Designing a nanobody against an acylphosphatase

The target is an acylphosphatase from the Parcubacteria group: MITAEFDVHGRVQGVSLRAMIQEQATQKGLTGYVKNTSEGSVRVVCQGDPDAINALSAWLKSNPGSSHIDDVTVSQLDTNMQYSHFTTLYS

The starting nanobody, numbered sequentially along its chain: QVQLQESGGGLVQPGGSLRLSCAASGSISGIAAMGWYRQAPGKQREQVATIFRSGYIDYADSVKGRFTISRDNAKNTVYLQMNSLKPEDTAVYYCNAELARGVFPDSESWGQGTQVTVSS

Here is the predicted structure of the unmutated complex.
Amino acid sequence: MITAEFDVHGRVQGVSLRAMIQEQATQKGLTGYVKNTSEGSVRVVCQGDPDAINALSAWLKSNPGSSHIDDVTVSQLDTNMQYSHFTTLYS
Amino acid sequence: QVQLQESGGGLVQPGGSLRLSCAASGSISGIAAMGWYRQAPGKQREQVATIFRSGYIDYADSVKGRFTISRDNAKNTVYLQMNSLKPEDTAVYYCNAELARGVFPDSESWGQGTQVTVSS
């Protein structure tokens, strides 16, 4: 189990992307959260199987729904907090 | 430097089946995942199915229950069994390999594509 952070840039806010990410992450067995940032991007923090995390990244790059993804930056975080669910944060 | 060779495309009636193959050669030790994407005319390329080195499998929602991805490690080959084919499955299918030196993929290779046509 690892913890990863995605920084998702593009036309990503106001297009229901957070709801789609929550559904996909939950289906892939990932926990964590997704939120809009004040800079207009979407931040994802997810925990689980590295392969499931990489599958979520690949899905994001397919421009889900009405979104248009310009860039997805991924990095590993320390696993010092455990999430029991995958949730959408509104602030 | 990974080379991917697809085969198995063709013309099939609705409800029919096809099996695609993708053989990997070259510097294959870095392959973290292999899979299939498809692109229909006028549409964006979309993921169909991916199998990871660990055996984790991810499917697009549109193909779950109808398509099965599998791997033969001895041949460095992945297969896509496509059942219950629909006209909407008509596309060029591309094999993809993701390569990683660490935890996350850092490059990829693509095959030349194979045409699948489901005529109604």

All structures and binding effects here are model predictions, and experiments might show otherwise.

1. What do F52L, E98A, V103I and E108D do to predicted affinity? They raise it greatly, and this variant becomes the reference. In CDR2, L52 keeps the target's D51 and N54 but releases A55. In CDR3, A98 grazes the target's K61, and I103 trades a backbone hydrogen bond to N54 for light contacts. Where E108 had no steady partner, the shorter D108 forms a salt bridge with K61. Framework Y37 also settles against K61 and hydrogen-bonds to the target's A58 backbone. This comparison alone cannot divide the credit.

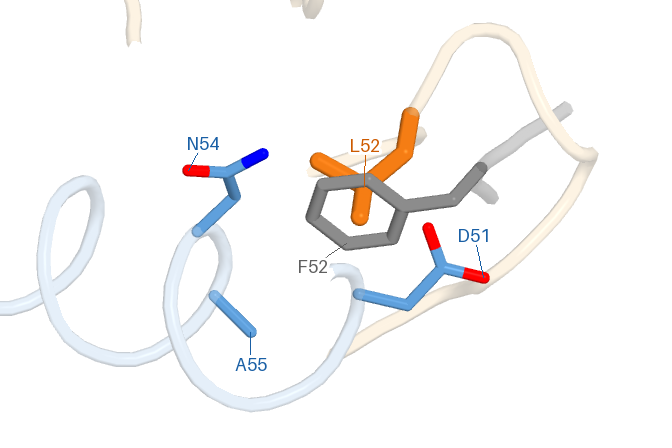
F52L beside target D51, N54 and A55, with the old side chain gray, the new one orange and the target's residues blue. In every panel, a dashed line is a polar contact in that particular model; a bond that most other predictions lack is treated as absent in the text.

2. Could S54Y, in CDR2, boost binding? No, it likely reduces it sharply. Serine hydrogen-bonds to the target's D51; tyrosine leans on D51 and bonds through its backbone instead. The pose shifts, and binder R45 loses its backbone pairing with target N63, suggesting that the ring is too bulky here.

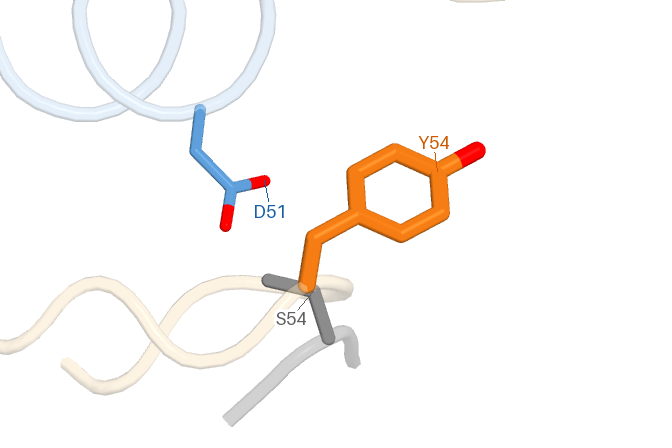
S54Y beside target D51.

3. Is the variant with I103T, F104Y, P105F and D108T, all in CDR3, predicted to bind worse than the reference? Yes, far worse. F104 nestles among the target's I2, A4, I53, V74, S75 and Q76, whereas Y104 keeps only V74 in a shifted pose. T103 only grazes N54, and neutral T108 cannot form the K61 salt bridge. F105 gains contact with the target's N54, S57 and A58, evidently too little to compensate.

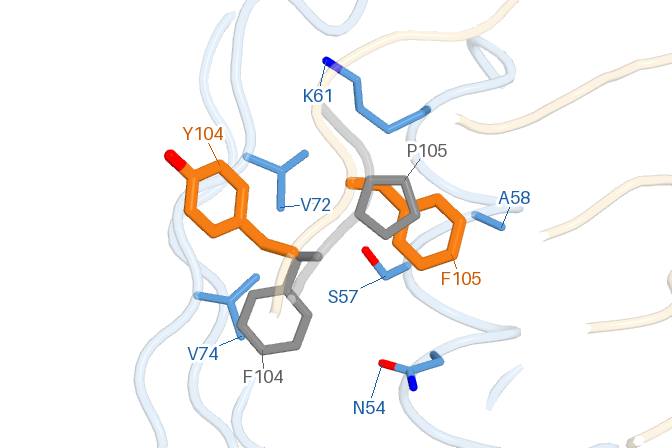
F104Y and P105F near target N54, S57, A58 and V74, with the old binder laid onto the new pose.

4. How do G30R, L52F, A98Y and D108E change predicted binding? They erode it. R30, in CDR1, finds no steady partner. F52 regains the target's A55 and Y98 meets A58, but E108 loses the K61 salt bridge despite keeping its charge, and binder Y37 lets go of A58 and K61. The new aromatic contacts seem worth less than those surrendered.

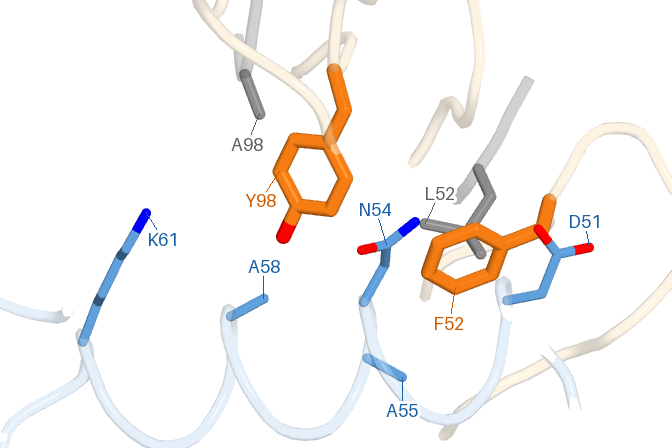
L52F and A98Y near target D51, N54, A55, A58 and K61.

5. What happens to predicted affinity with D58M, N96E, A98Y and F104K? It falls steeply, and the model cannot place the binder reliably, so there are no new contacts to read. Methionine cannot replace the salt bridge from binder D58 to target K28, and lysine brings charge to F104's largely nonpolar patch. Either could matter, as could the changes at 96 and 98, which lie near the target's K61.

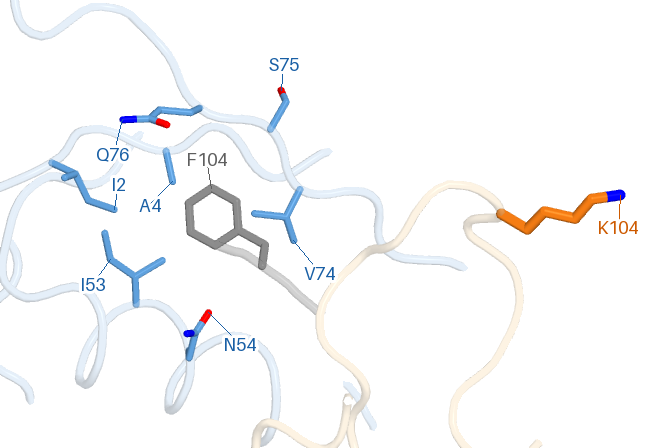
F104K near target I2, A4, I53 and V74, with the variant laid onto the reference pose.

6. Might F104R alone strengthen binding? No, it likely weakens it greatly, leaving the pose uncertain. Here one substitution is enough. The target's I2, A4, I53 and V74 offer a greasy surface that suits a phenyl ring and would presumably do little to repay burying a charge.

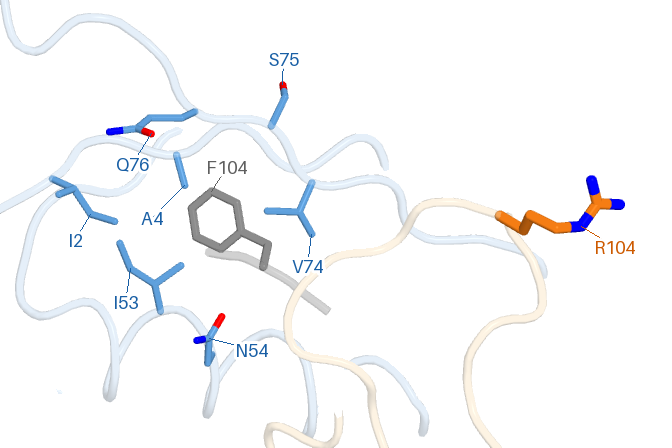
F104R near target I2, A4, I53 and V74, with the variant laid onto the reference pose.

7. Does the variant with S54G, D58N, I103M and F104W fall below the reference in predicted binding? Yes, far below, with no dependable pose. Glycine removes the hydroxyl suited to target D51, asparagine removes the charge facing target K28, and both CDR3 side chains change shape. The blame cannot be apportioned.

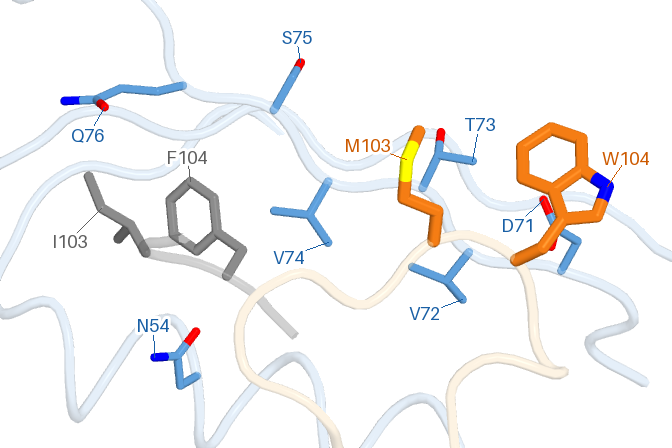
F104W and I103M near target N54, V74, S75 and Q76, with the variant laid onto the reference pose.

8. How is binding expected to respond to G30S, L52Y, P105D and D108Q? It erodes badly, and the binder's placement is unresolved. Position 30 had no steady contact and P105 only brushed the target's N54. Likelier culprits are the ring returning to 52 and the loss of the charge that paired with target K61.

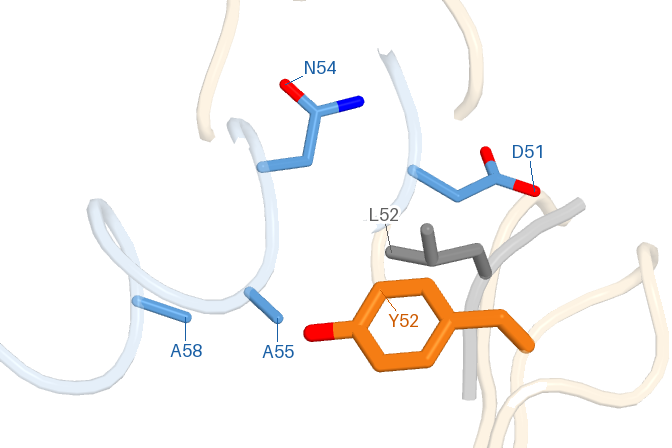
L52Y near target D51, N54, A55 and A58.

9. What do S54D, Y56F, I103F and F104L do to modelled affinity? They lower it greatly, and no trustworthy pose emerges. D54 would set one negative charge against another, the target's D51. Position 56, beside target D51 and A55, loses its hydroxyl, while CDR3's ring moves from 104 to 103. Keeping that loop hydrophobic does not, by itself, protect this variant.

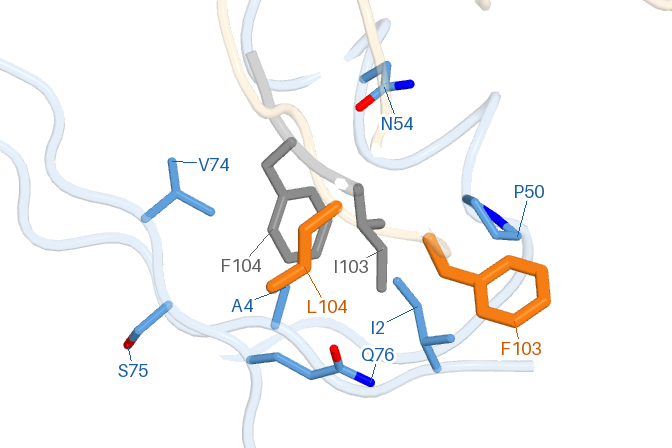
F104L and I103F near target I2, A4, N54, V74 and Q76.

10. Could L52F, Y56V, F104W and D108F tighten binding? No, they likely loosen it severely, and the model settles on no clear arrangement. Valine offers the target's D51 and A55 less surface than tyrosine, positions 52 and 104 grow bulkier, and F108 has no charge for target K61. Any of these may contribute.

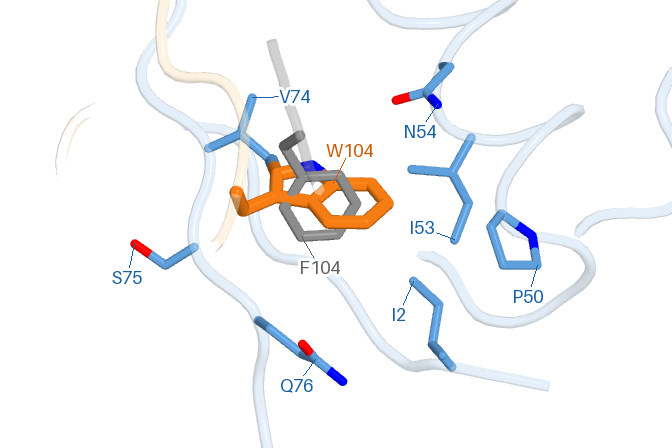
F104W near target I2, I53, V74 and Q76.

11. Is the L52F variant a weaker predicted binder than the reference? Yes, it is weaker. The ring adds the target's A55 to D51 and N54, and binder Y56 and D58 gain contacts nearby. But framework Y37 loses target A58 and K61, and Q44 switches its hydrogen bond from the target's S67 backbone to N63. This isolates part of the first variant's gain: the smaller leucine probably lets the framework seat better.

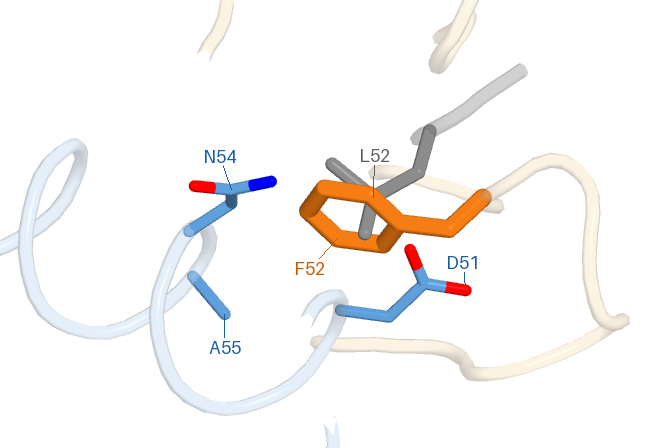
L52F beside target D51, N54 and A55.

12. What is the predicted effect of A33G, L52Y, A98V and D108E on binding? They erode it heavily. Y52 touches the target's D51 and A55 but leaves N54, while G33 in CDR1, V98 and E108 make no steady contact. The K61 salt bridge disappears, and binder Y37 again loses its hold, as it does with phenylalanine at 52.

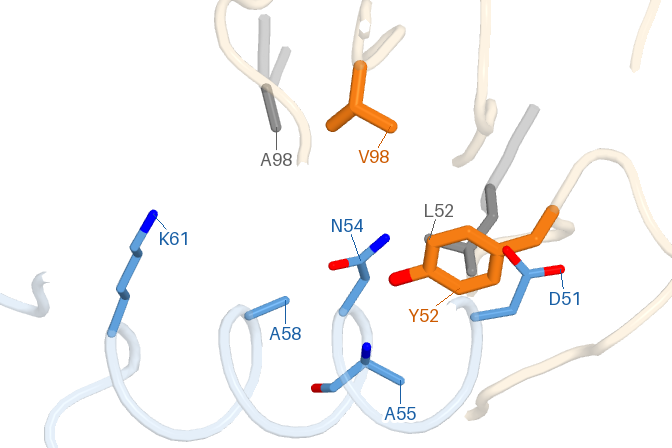
L52Y and A98V near target D51, N54, A55, A58 and K61.

13. Where do L52F, S54R, Y56L and F104W take predicted affinity? Far down. Locally, little looks amiss: F52 reaches the target's A55, R54 gains a salt bridge with D49, L56 rests on D51 and A52, and W104 keeps most of the nonpolar patch. Farther away, binder Y37 loses target K61, and R45 loses its hydrogen bonds to the K61 and N63 backbones. The new salt bridge apparently cannot offset a loosened framework.

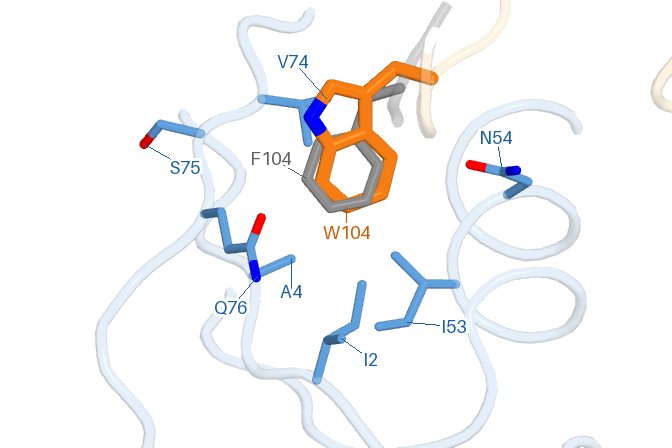
F104W among target I2, A4, I53, V74 and Q76.

14. Could I103N, F104M, P105G and D108E improve binding? No, they likely reduce it drastically, with no reliable pose to inspect. Together they make 103 polar, remove the ring at 104, free the backbone at 105 and lengthen the acid facing target K61. CDR3 may lose both its shape and its anchor.

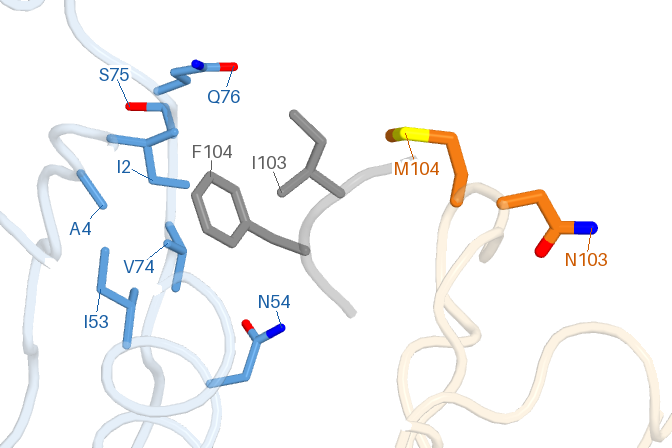
F104M and I103N near target I2, I53, N54 and V74, with the variant laid onto the reference pose.

15. Is the variant with L52F, A98Y, L99M and I103V expected to trail the reference? Yes, by a wide margin, and its pose is uncertain. L52F is already unfavorable alone, and Y98 might crowd the target near A58 and K61. L99 had no steady contact and I103 only light ones, so the old contacts do not explain the size of the drop.

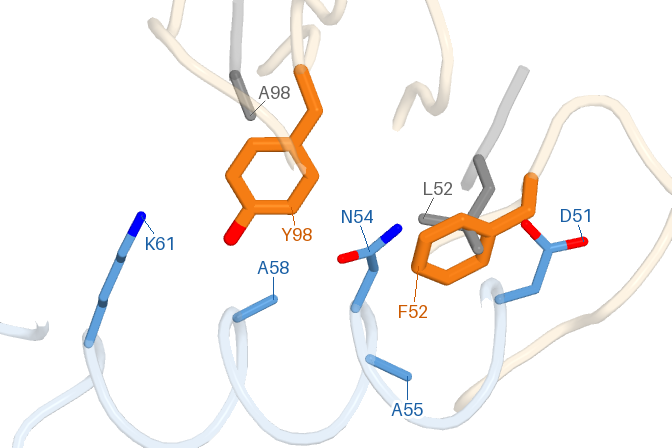
L52F and A98Y near target D51, N54, A55, A58 and K61.

16. How do A32N, L52Y, G102D and P105Y alter predicted binding? They erode it severely, and the model cannot position the binder with confidence. Neither A32 in CDR1 nor G102 in CDR3 steadily touched the target, though replacing them could reshape their loops. Tyrosines at 52 and 105 would both add bulk near the target's N54.

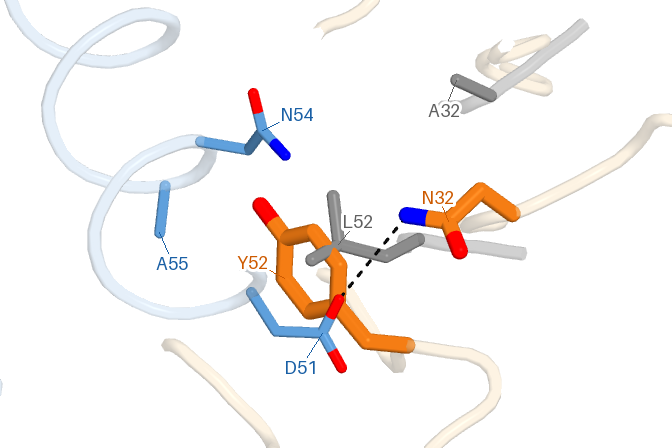
L52Y and A32N, with target D51, N54 and A55.

17. What does P105L do to predicted affinity? It raises it greatly, and this variant becomes the reference. Proline only brushed the target's N54; leucine lies against it and adds a hydrogen bond from its backbone, while binder I103 settles onto target I2. Proline lacks a backbone NH, so freeing that donor plausibly helps. Phenylalanine, aspartate, glycine and tyrosine also supply one, but each came with other substitutions, so their own effects remain unknown.

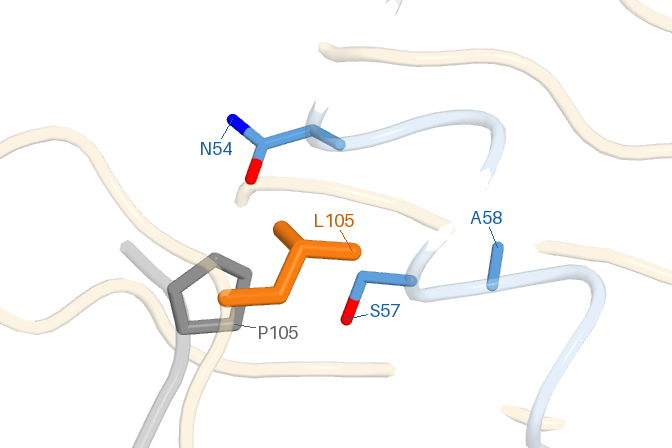
P105L near target N54, S57 and A58.

The best design carries F52L, E98A, V103I, P105L and E108D, and is predicted to bind far better than the start, with a confidently modelled interface: QVQLQESGGGLVQPGGSLRLSCAASGSISGIAAMGWYRQAPGKQREQVATILRSGYIDYADSVKGRFTISRDNAKNTVYLQMNSLKPEDTAVYYCNAALARGIFLDSDSWGQGTQVTVSS

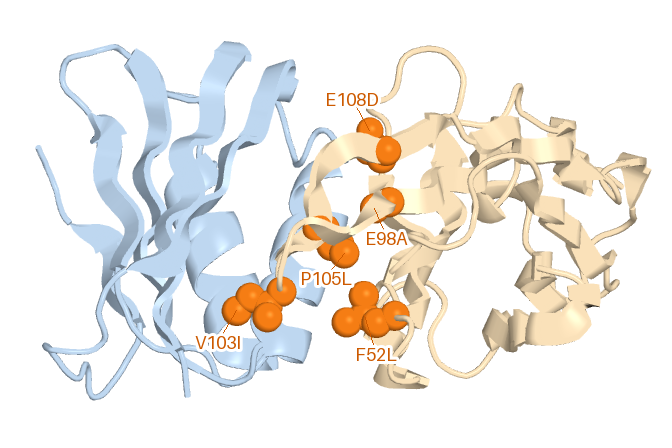
The whole final complex, with the target pale blue, the binder pale orange and side chains that differ from the start as orange spheres.

What, then, does this target want? In CDR3, the predictions favor phenylalanine at 104, lying on the target's strand residues I2, A4 and V74 to Q76 and on helical I53. They favor aliphatic neighbors, I103 and L105, whose backbones hydrogen-bond to target N54, and a short acid, D108, for target K61. In CDR2 they favor a modest leucine at 52 and a small, polar serine at 54 beside target D51, with Y56 against the same helix and D58 paired with target K28. The framework matters too, with Y37, Q44, R45 and W110 holding the target between A58 and S67.

The predictions disfavor phenylalanine at 52, tyrosine at 54 and arginine at 104, each tested alone. Other replacements at 104, and any departure from aspartate at 58 or 108, appear only in weaker variants with several substitutions, so those warnings are less certain. Above all, the predictions discourage bulk that wins a local contact while unseating the framework.